# Mutating a minibinder against a Pseudomonas phosphopantetheinyl transferase

The target is a 4'-phosphopantetheinyl transferase domain-containing protein from Pseudomonas.

Target sequence: MMPVPVCMWPETVPRWQAGILLLGLRHTPGTTRDAARTRVREVLLQLLEVPGCSIEASAGAGQAPQILVPGHARAGLSISHDGDFSVAAVHLHGPVGVDVMAVQETADWRGVASDYLGPQVLARLCAANQAQRARLFARAWCEREARLKCAGLGLSEWSPQSQPPARTLELALPAGLVGALALPV

Starting binder: MRRRRRRRLVRRRIDRFFERYLRQGDRSFESLKEAFQKYLDPFFKDPEEKERIEERFEFVFRRAERDW

Backbone model:
Amino acid sequence: MMPVPVCMWPETVPRWQAGILLLGLRHTPGTTRDAARTRVREVLLQLLEVPGCSIEASAGAGQAPQILVPGHARAGLSISHDGDFSVAAVHLHGPVGVDVMAVQETADWRGVASDYLGPQVLARLCAANQAQRARLFARAWCEREARLKCAGLGLSEWSPQSQPPARTLELALPAGLVGALALPV
Amino acid sequence: MRRRRRRRLVRRRIDRFFERYLRQGDRSFESLKEAFQKYLDPFFKDPEEKERIEERFEFVFRRAERDW
């Protein structure tokens, strides 16, 4: 399975593919979280090319931003930010989840994986050598976050019941970053 | 107290912390870390235990910041 290409605005202009618009954006260093989110929303509205589109910020912690696309009542939006980098996805036909993460060693990766990623992921991390573990951890985290966001769920401890079904895809991102996209099955 | 039982007690307090503070709006890493230290500090007698818990949840705090 090939990772999904992510167009880096403004160097490349993302195009709709199967009702999905997928945007990558690098911010000026020092850009605040709120400024980055505002910039992403502005670029998305420019790219949608549909009159009357609007994006409302999240109402609070753990709540997804909302998008209105005339003619597409079920449209979903997901945005993720890490460091100077953001990814965003719009799905015209339903919910969507996206997550991005820098590949870095996490001091208590074992504890985090035990609490949030489940026993199968934990076993793979324990079996991995040090060189591969940080990337495997970041991939697993992004996949779970994208899956939860697609289902409209907040972050919670892992359980068999907390793993909603989704079709997940790895994103092709610049070196040092991993990302995932989740769509309903 | 047995290690397994203590881990469950600490985990429950951490979960209650997230329920309380994730609903209150300010999600910056520094704000979450400060509130976490203030909320959980009375329960740690061992500096090494405190450090381990802080390391575990530094990652979670940074991720909680990302999309608010």

All structures, and all verdicts on whether a mutation helps, harms or maintains binding, come from computation rather than measurement.

## V60I

Problem: The starting binder is the first reference. Its V60, in helix 3, rests against target Y116. What does V60I do?

Solution: The mutation is predicted to be neutral, so the reference stays. The mutant's pose is too uncertain to say what the extra methylene touches.

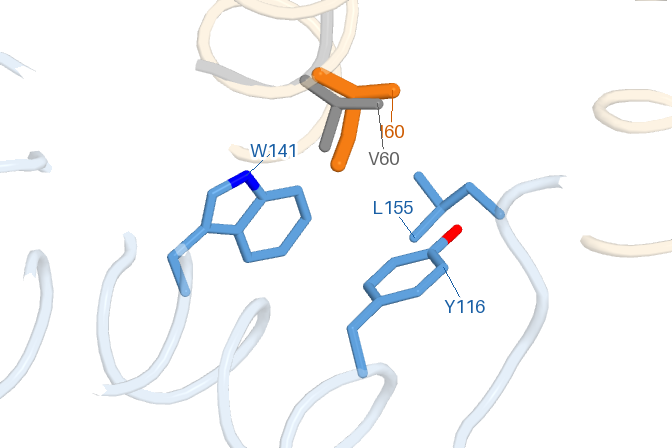
V60I near target Y116, W141 and L155, with the old side chain gray, the new one orange and target residues blue. Throughout, dashed lines are the polar contacts of just the one model drawn; the text counts only contacts that most of the models share.

## R52L

Problem: Binder R52, in helix 3, only grazes target D108. How does R52L fare?

Solution: The score puts it level with the reference, and it is not kept. L52 lies against D108. The arginine forms no steady salt bridge there, so its charge is probably dispensable.

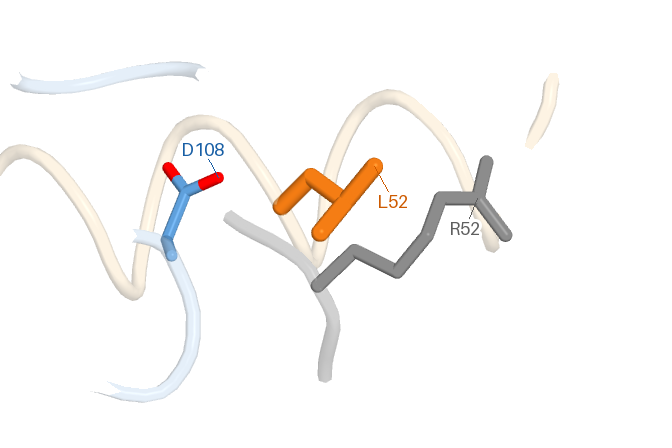
R52L beside target D108.

## R66Y

Problem: Binder R66, in the C-terminal loop, forms a salt bridge with target E145 but also lies near the positive K149. What follows from R66Y?

Solution: Predicted binding hardly moves, and R66 stays. Y66 leans on target R33, while binder W68 gains contact with target R37, V40 and I79. Losing an attraction and a repulsion together may roughly cancel.

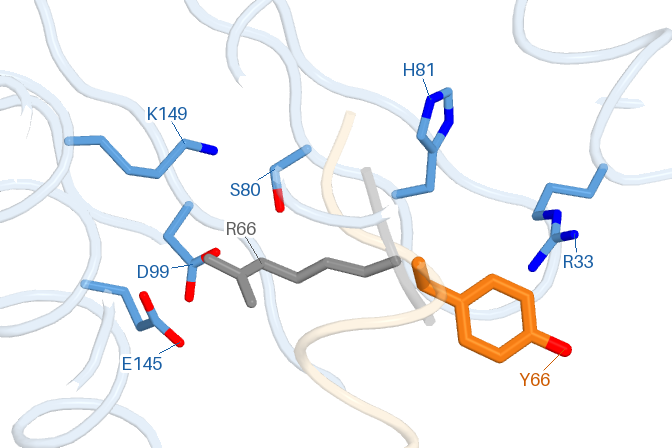
R66Y with target R33, S80, H81, D99, E145 and K149.

## F61L

Problem: Binder F61, in helix 3, has no lasting contact with the target. Does F61L matter?

Solution: The mutant is predicted to bind better and becomes the reference. L61 also stays clear of the target. Elsewhere, binder D15 gains a hydrogen bond to the backbone of target E157, and binder E55 leaves target A107. The contacts offer no clear explanation; the binder's own packing may be involved.

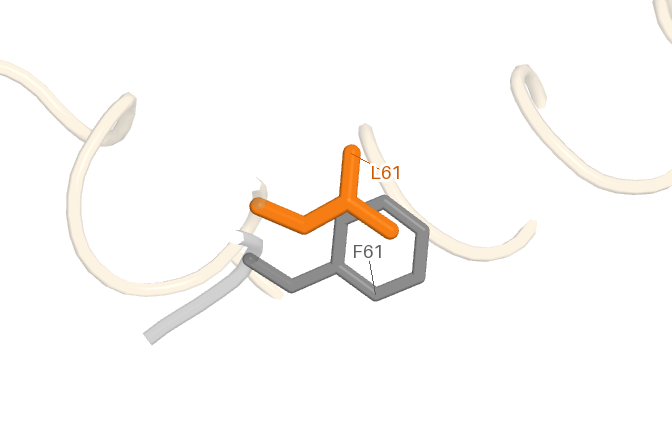
F61L, with no target residue near enough to draw.

## D15R

Problem: Binder D15, in helix 1, touches target S156 and E157. It hydrogen bonds to the E157 backbone, with the two negative side chains close together. What is the effect of D15R?

Solution: This is a predicted gain, and R15 enters the reference. The arginine only brushes E157 in this model, so the benefit likely comes from removing charge repulsion.

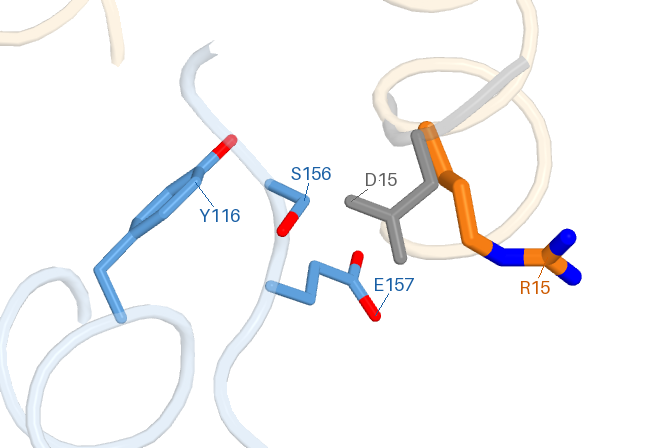
D15R with target Y116, S156 and E157.

## R63Y

Problem: Binder R63, in helix 3, forms salt bridges with target D82 and D99, hydrogen bonds to the V100 backbone, and lies against M101 and W141. How does R63Y compare?

Solution: It is disfavored by the calculation and dropped. Y63 keeps the contact with M101 and W141 and hydrogen bonds to target D82, Q104 and W141, but the salt bridges vanish. A neutral ring apparently cannot replace a positive charge in this acidic site.

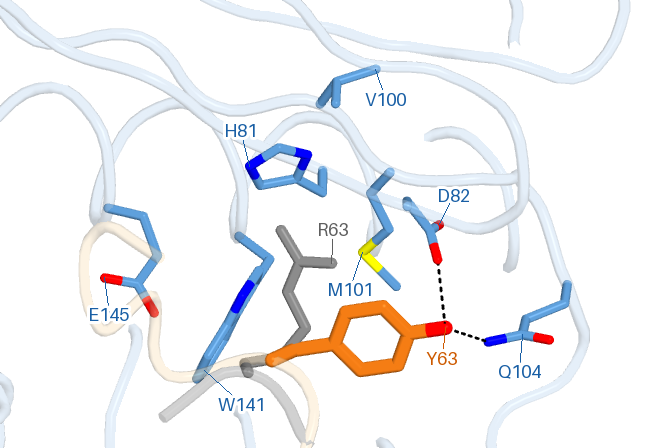
R63Y among target H81, D82, V100, M101, Q104, W141 and E145.

## R11A, F18R and L22E

Problem: In binder helix 1, R11 makes only glancing contact with target D115 and E157, F18 with Y116, and L22 with A61 and G62. What happens with R11A, F18R and L22E together?

Solution: The mutant is far superior by the score, and all three mutations are carried forward. The pose shifts. A11 sits against target D115, and its backbone hydrogen bonds to Y116. R18 forms a salt bridge with target E145 and lies along L155, while E22 meets A61. Binder R7 also gains a salt bridge with D115.

A small residue at 11 may let the helix settle closer while R18 anchors it, but no mutation can be credited individually.

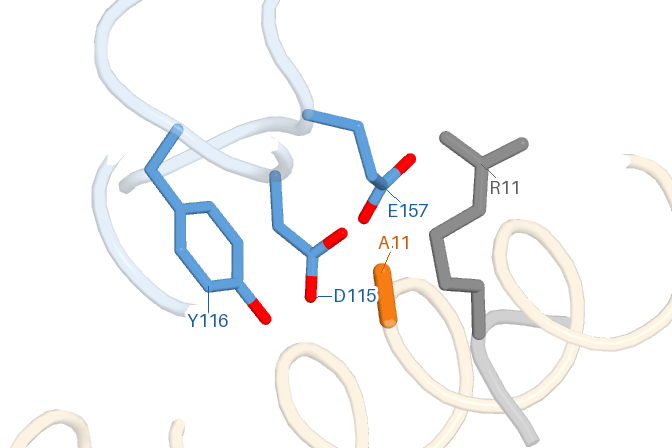
R11A with target D115, Y116 and E157.

## R7V

Problem: Binder R7, in helix 1, hydrogen bonds to target S114 and forms a salt bridge with D115. Where does R7V leave the design?

Solution: Binding is predicted to be about the same, and R7 is retained. V7 scarcely reaches D115, but binder R12 gains a salt bridge with target E157, which may compensate.

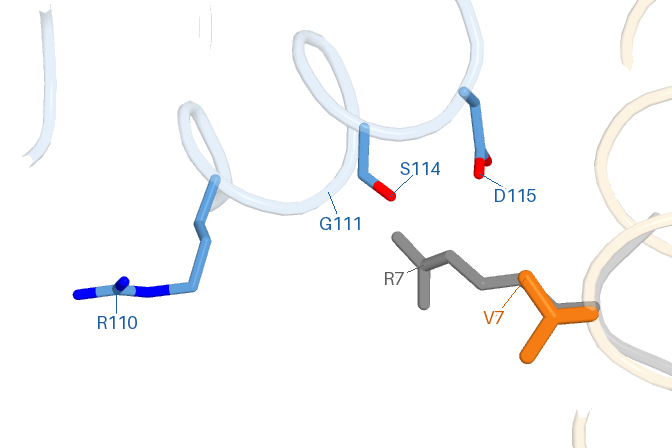
R7V near target R110, G111, S114 and D115.

## R15L

Problem: Binder R15 now lies against target L155, S156 and E157, forming a salt bridge with E157. What does R15L bring?

Solution: The calculation favors it, making it the new reference. L15 nestles against target Y116, L155 and S156, while binder R12 takes over the salt bridge with E157. Leucine probably suits the nonpolar surfaces of Y116 and L155 better than a charged group does. Farther away, binder E65 gains a salt bridge with target K149.

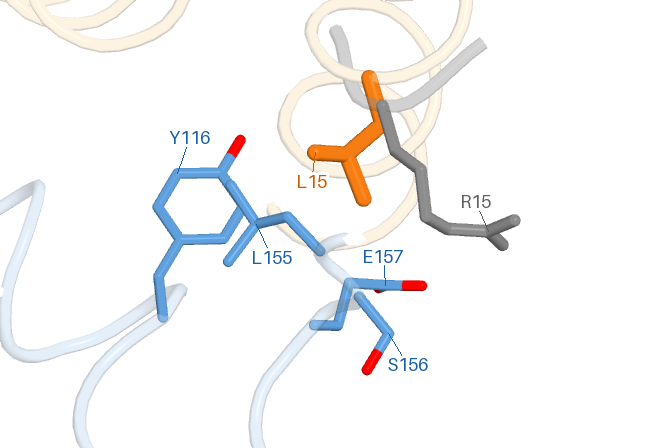
R15L with target Y116, L155, S156 and E157.

## I14V

Problem: Binder I14, in helix 1, makes slight contact with target Y116. What comes of I14V?

Solution: The result is a large predicted loss, so I14 stays. V14 grazes Y116 much as before, but contacts disappear elsewhere: binder R7 with target G111, R52 with D108, and D67 with R37. The local contacts do not account for this. Isoleucine may support the binder's fold, and valine is less suited to a helix.

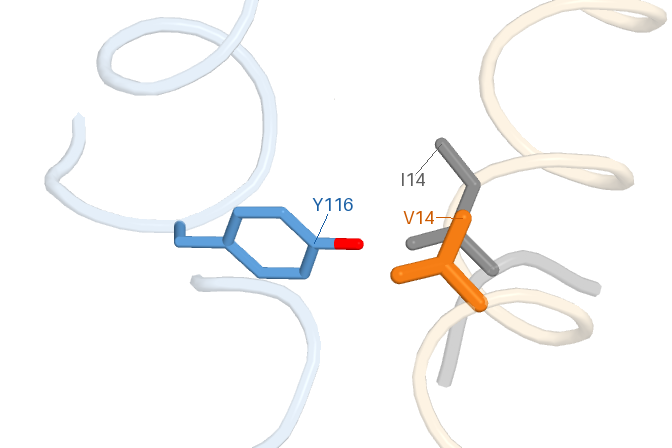
I14V beside target Y116.

## L15R, V60I and R66G

Problem: Binder L15 touches target Y116, L155 and S156, V60 touches Y116, and R66 now only skims R33. How do L15R, V60I and R66G perform together?

Solution: The combination is predicted to bind worse and is set aside. R15 regains its salt bridge with target E157 but loses Y116 and L155. I60 reaches Y116, W141 and L155, and G66 makes a backbone hydrogen bond with target H81. L15R is the likeliest cause, since it reverses an earlier predicted gain, though it is not isolated here.

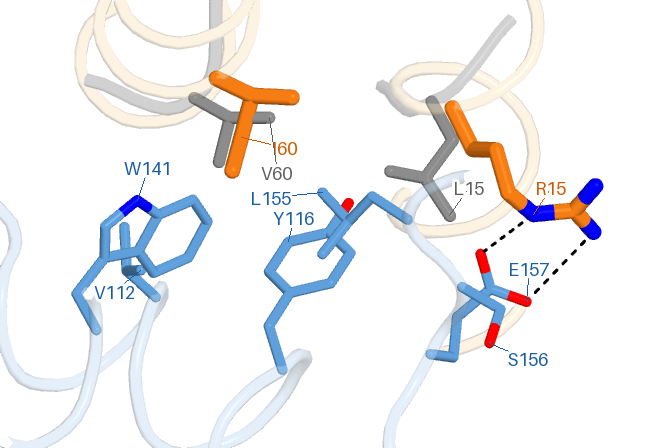
L15R and V60I with target V112, Y116, W141, L155, S156 and E157.

## D67N

Problem: Binder D67, in the C-terminal loop, hydrogen bonds through its backbone to target R37. What does D67N change?

Solution: The calculation sees little difference, and the reference stands. N67 makes the same backbone bond, which presumably needs no side-chain charge.

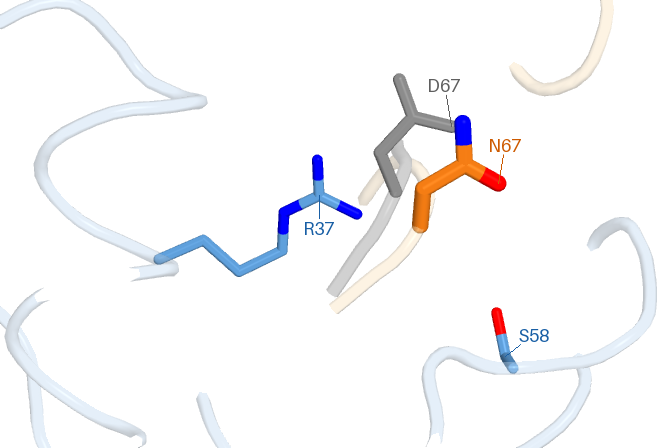
D67N near target R37 and S58.

## R2T

Problem: Binder R2, at the N-terminal end, makes no steady target contact. Does R2T have an effect?

Solution: It is predicted to be neutral and is not adopted. T2 likewise finds no partner, as fits a position outside the interface. The distant salt bridge between binder E65 and target K149 disappears at no evident cost.

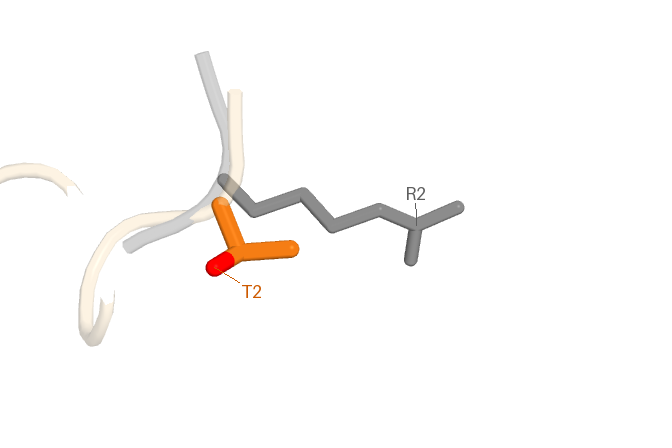
R2T, with no target residue within drawing range.

## R18P

Problem: Binder R18, in helix 1, pairs with target E145 and rests on L155. What is the outcome of R18P?

Solution: The mutant is far inferior by the score and is discarded. P18 still touches L155, but the salt bridge is gone and the pose shifts, pulling binder R7 and A11 off target D115. Proline lacks the amide hydrogen that a helix needs, so distortion probably adds to the loss of charge.

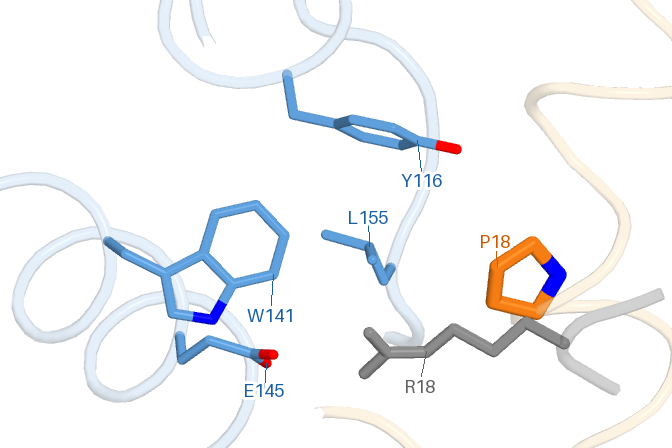
R18P with target Y116, W141, E145 and L155.

## L15N

Problem: Binder L15 sits against target Y116, L155 and S156. How does L15N rank?

Solution: The mutation is predicted to be deleterious, so leucine remains. N15 hydrogen bonds to Y116 and E157 but gives up leucine's packing, and binder A11 no longer lies against Y116. Nonpolar contact seems worth more here than hydrogen bonds that water could also supply.

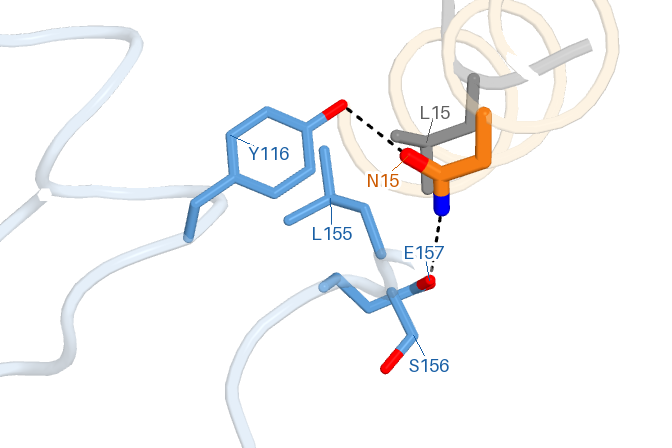
L15N with target Y116, L155, S156 and E157.

## W68L

Problem: The binder's last residue, W68, contacts target R33, A36, R37, I79 and H81, and its backbone hydrogen bonds to R41 and S58. What does W68L do?

Solution: Predicted binding is essentially unchanged, and W68 is kept. L68 only brushes target D34 and R37. The contacts alone do not explain this tolerance, though a mobile chain end may contribute less than one structure suggests.

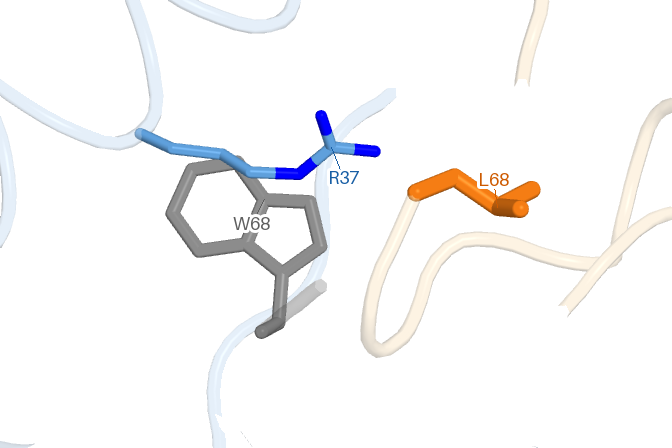
W68L near target R37, with the old binder laid onto the new pose.

## Q24S, V60I and R66G

Problem: Binder Q24, in helix 1, has no steady target contact, V60 rests on target Y116, and R66 grazes R33. What results from Q24S, V60I and R66G?

Solution: The mutant ties with the reference by the score and does not replace it. S24 stays off the target. I60 again reaches target Y116, W141 and L155, and G66 again bonds to the H81 backbone. Unless Q24S masks a cost, this supports blaming L15R for the earlier combination's predicted loss.

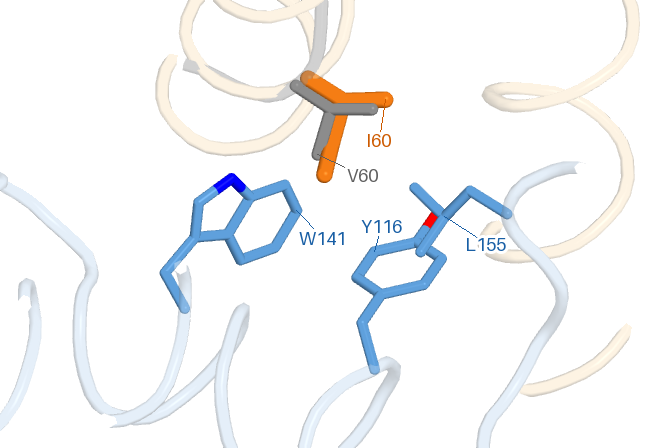
V60I with target Y116, W141 and L155.

## The resulting design

The best design carries R11A, D15L, F18R, L22E and F61L. It is predicted to bind far better than the starting binder, and its interface is modelled with confidence.

Final binder: MRRRRRRRLVARRILRFRERYERQGDRSFESLKEAFQKYLDPFFKDPEEKERIEERFEFVLRRAERDW

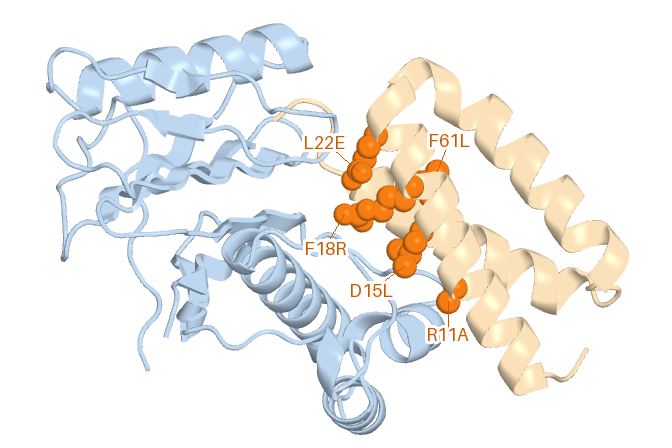
The final complex, with the target pale blue, the binder pale orange and side chains that differ from the start as orange spheres.

## What this target wants from a binder

The predictions favor nonpolar contact combined with well-placed positive charge. In binder helix 1, they prefer leucine at 15, against target Y116 and L155, over aspartate, arginine or asparagine. They also favor A11, R18 and E22 as a set, with the small A11 close to target D115 and Y116, and R18 paired with E145.

In helix 3, the predictions favor arginine over tyrosine at 63, facing target D82 and D99. Binder F59 lies among target M101, V112, F137 and W141, and binder R56 pairs with D108 and D115, although neither was varied. Valine and isoleucine both appear acceptable at 60.

I14 and L61 are preferred despite little or no target contact, whereas binder positions 2, 7, 52 and 66 to 68 tolerate the substitutions tried. The calculations argue against a negative charge at 15 beside target E157, shortening I14 to valine, removing the charge at 63, and placing proline at 18 within the helix.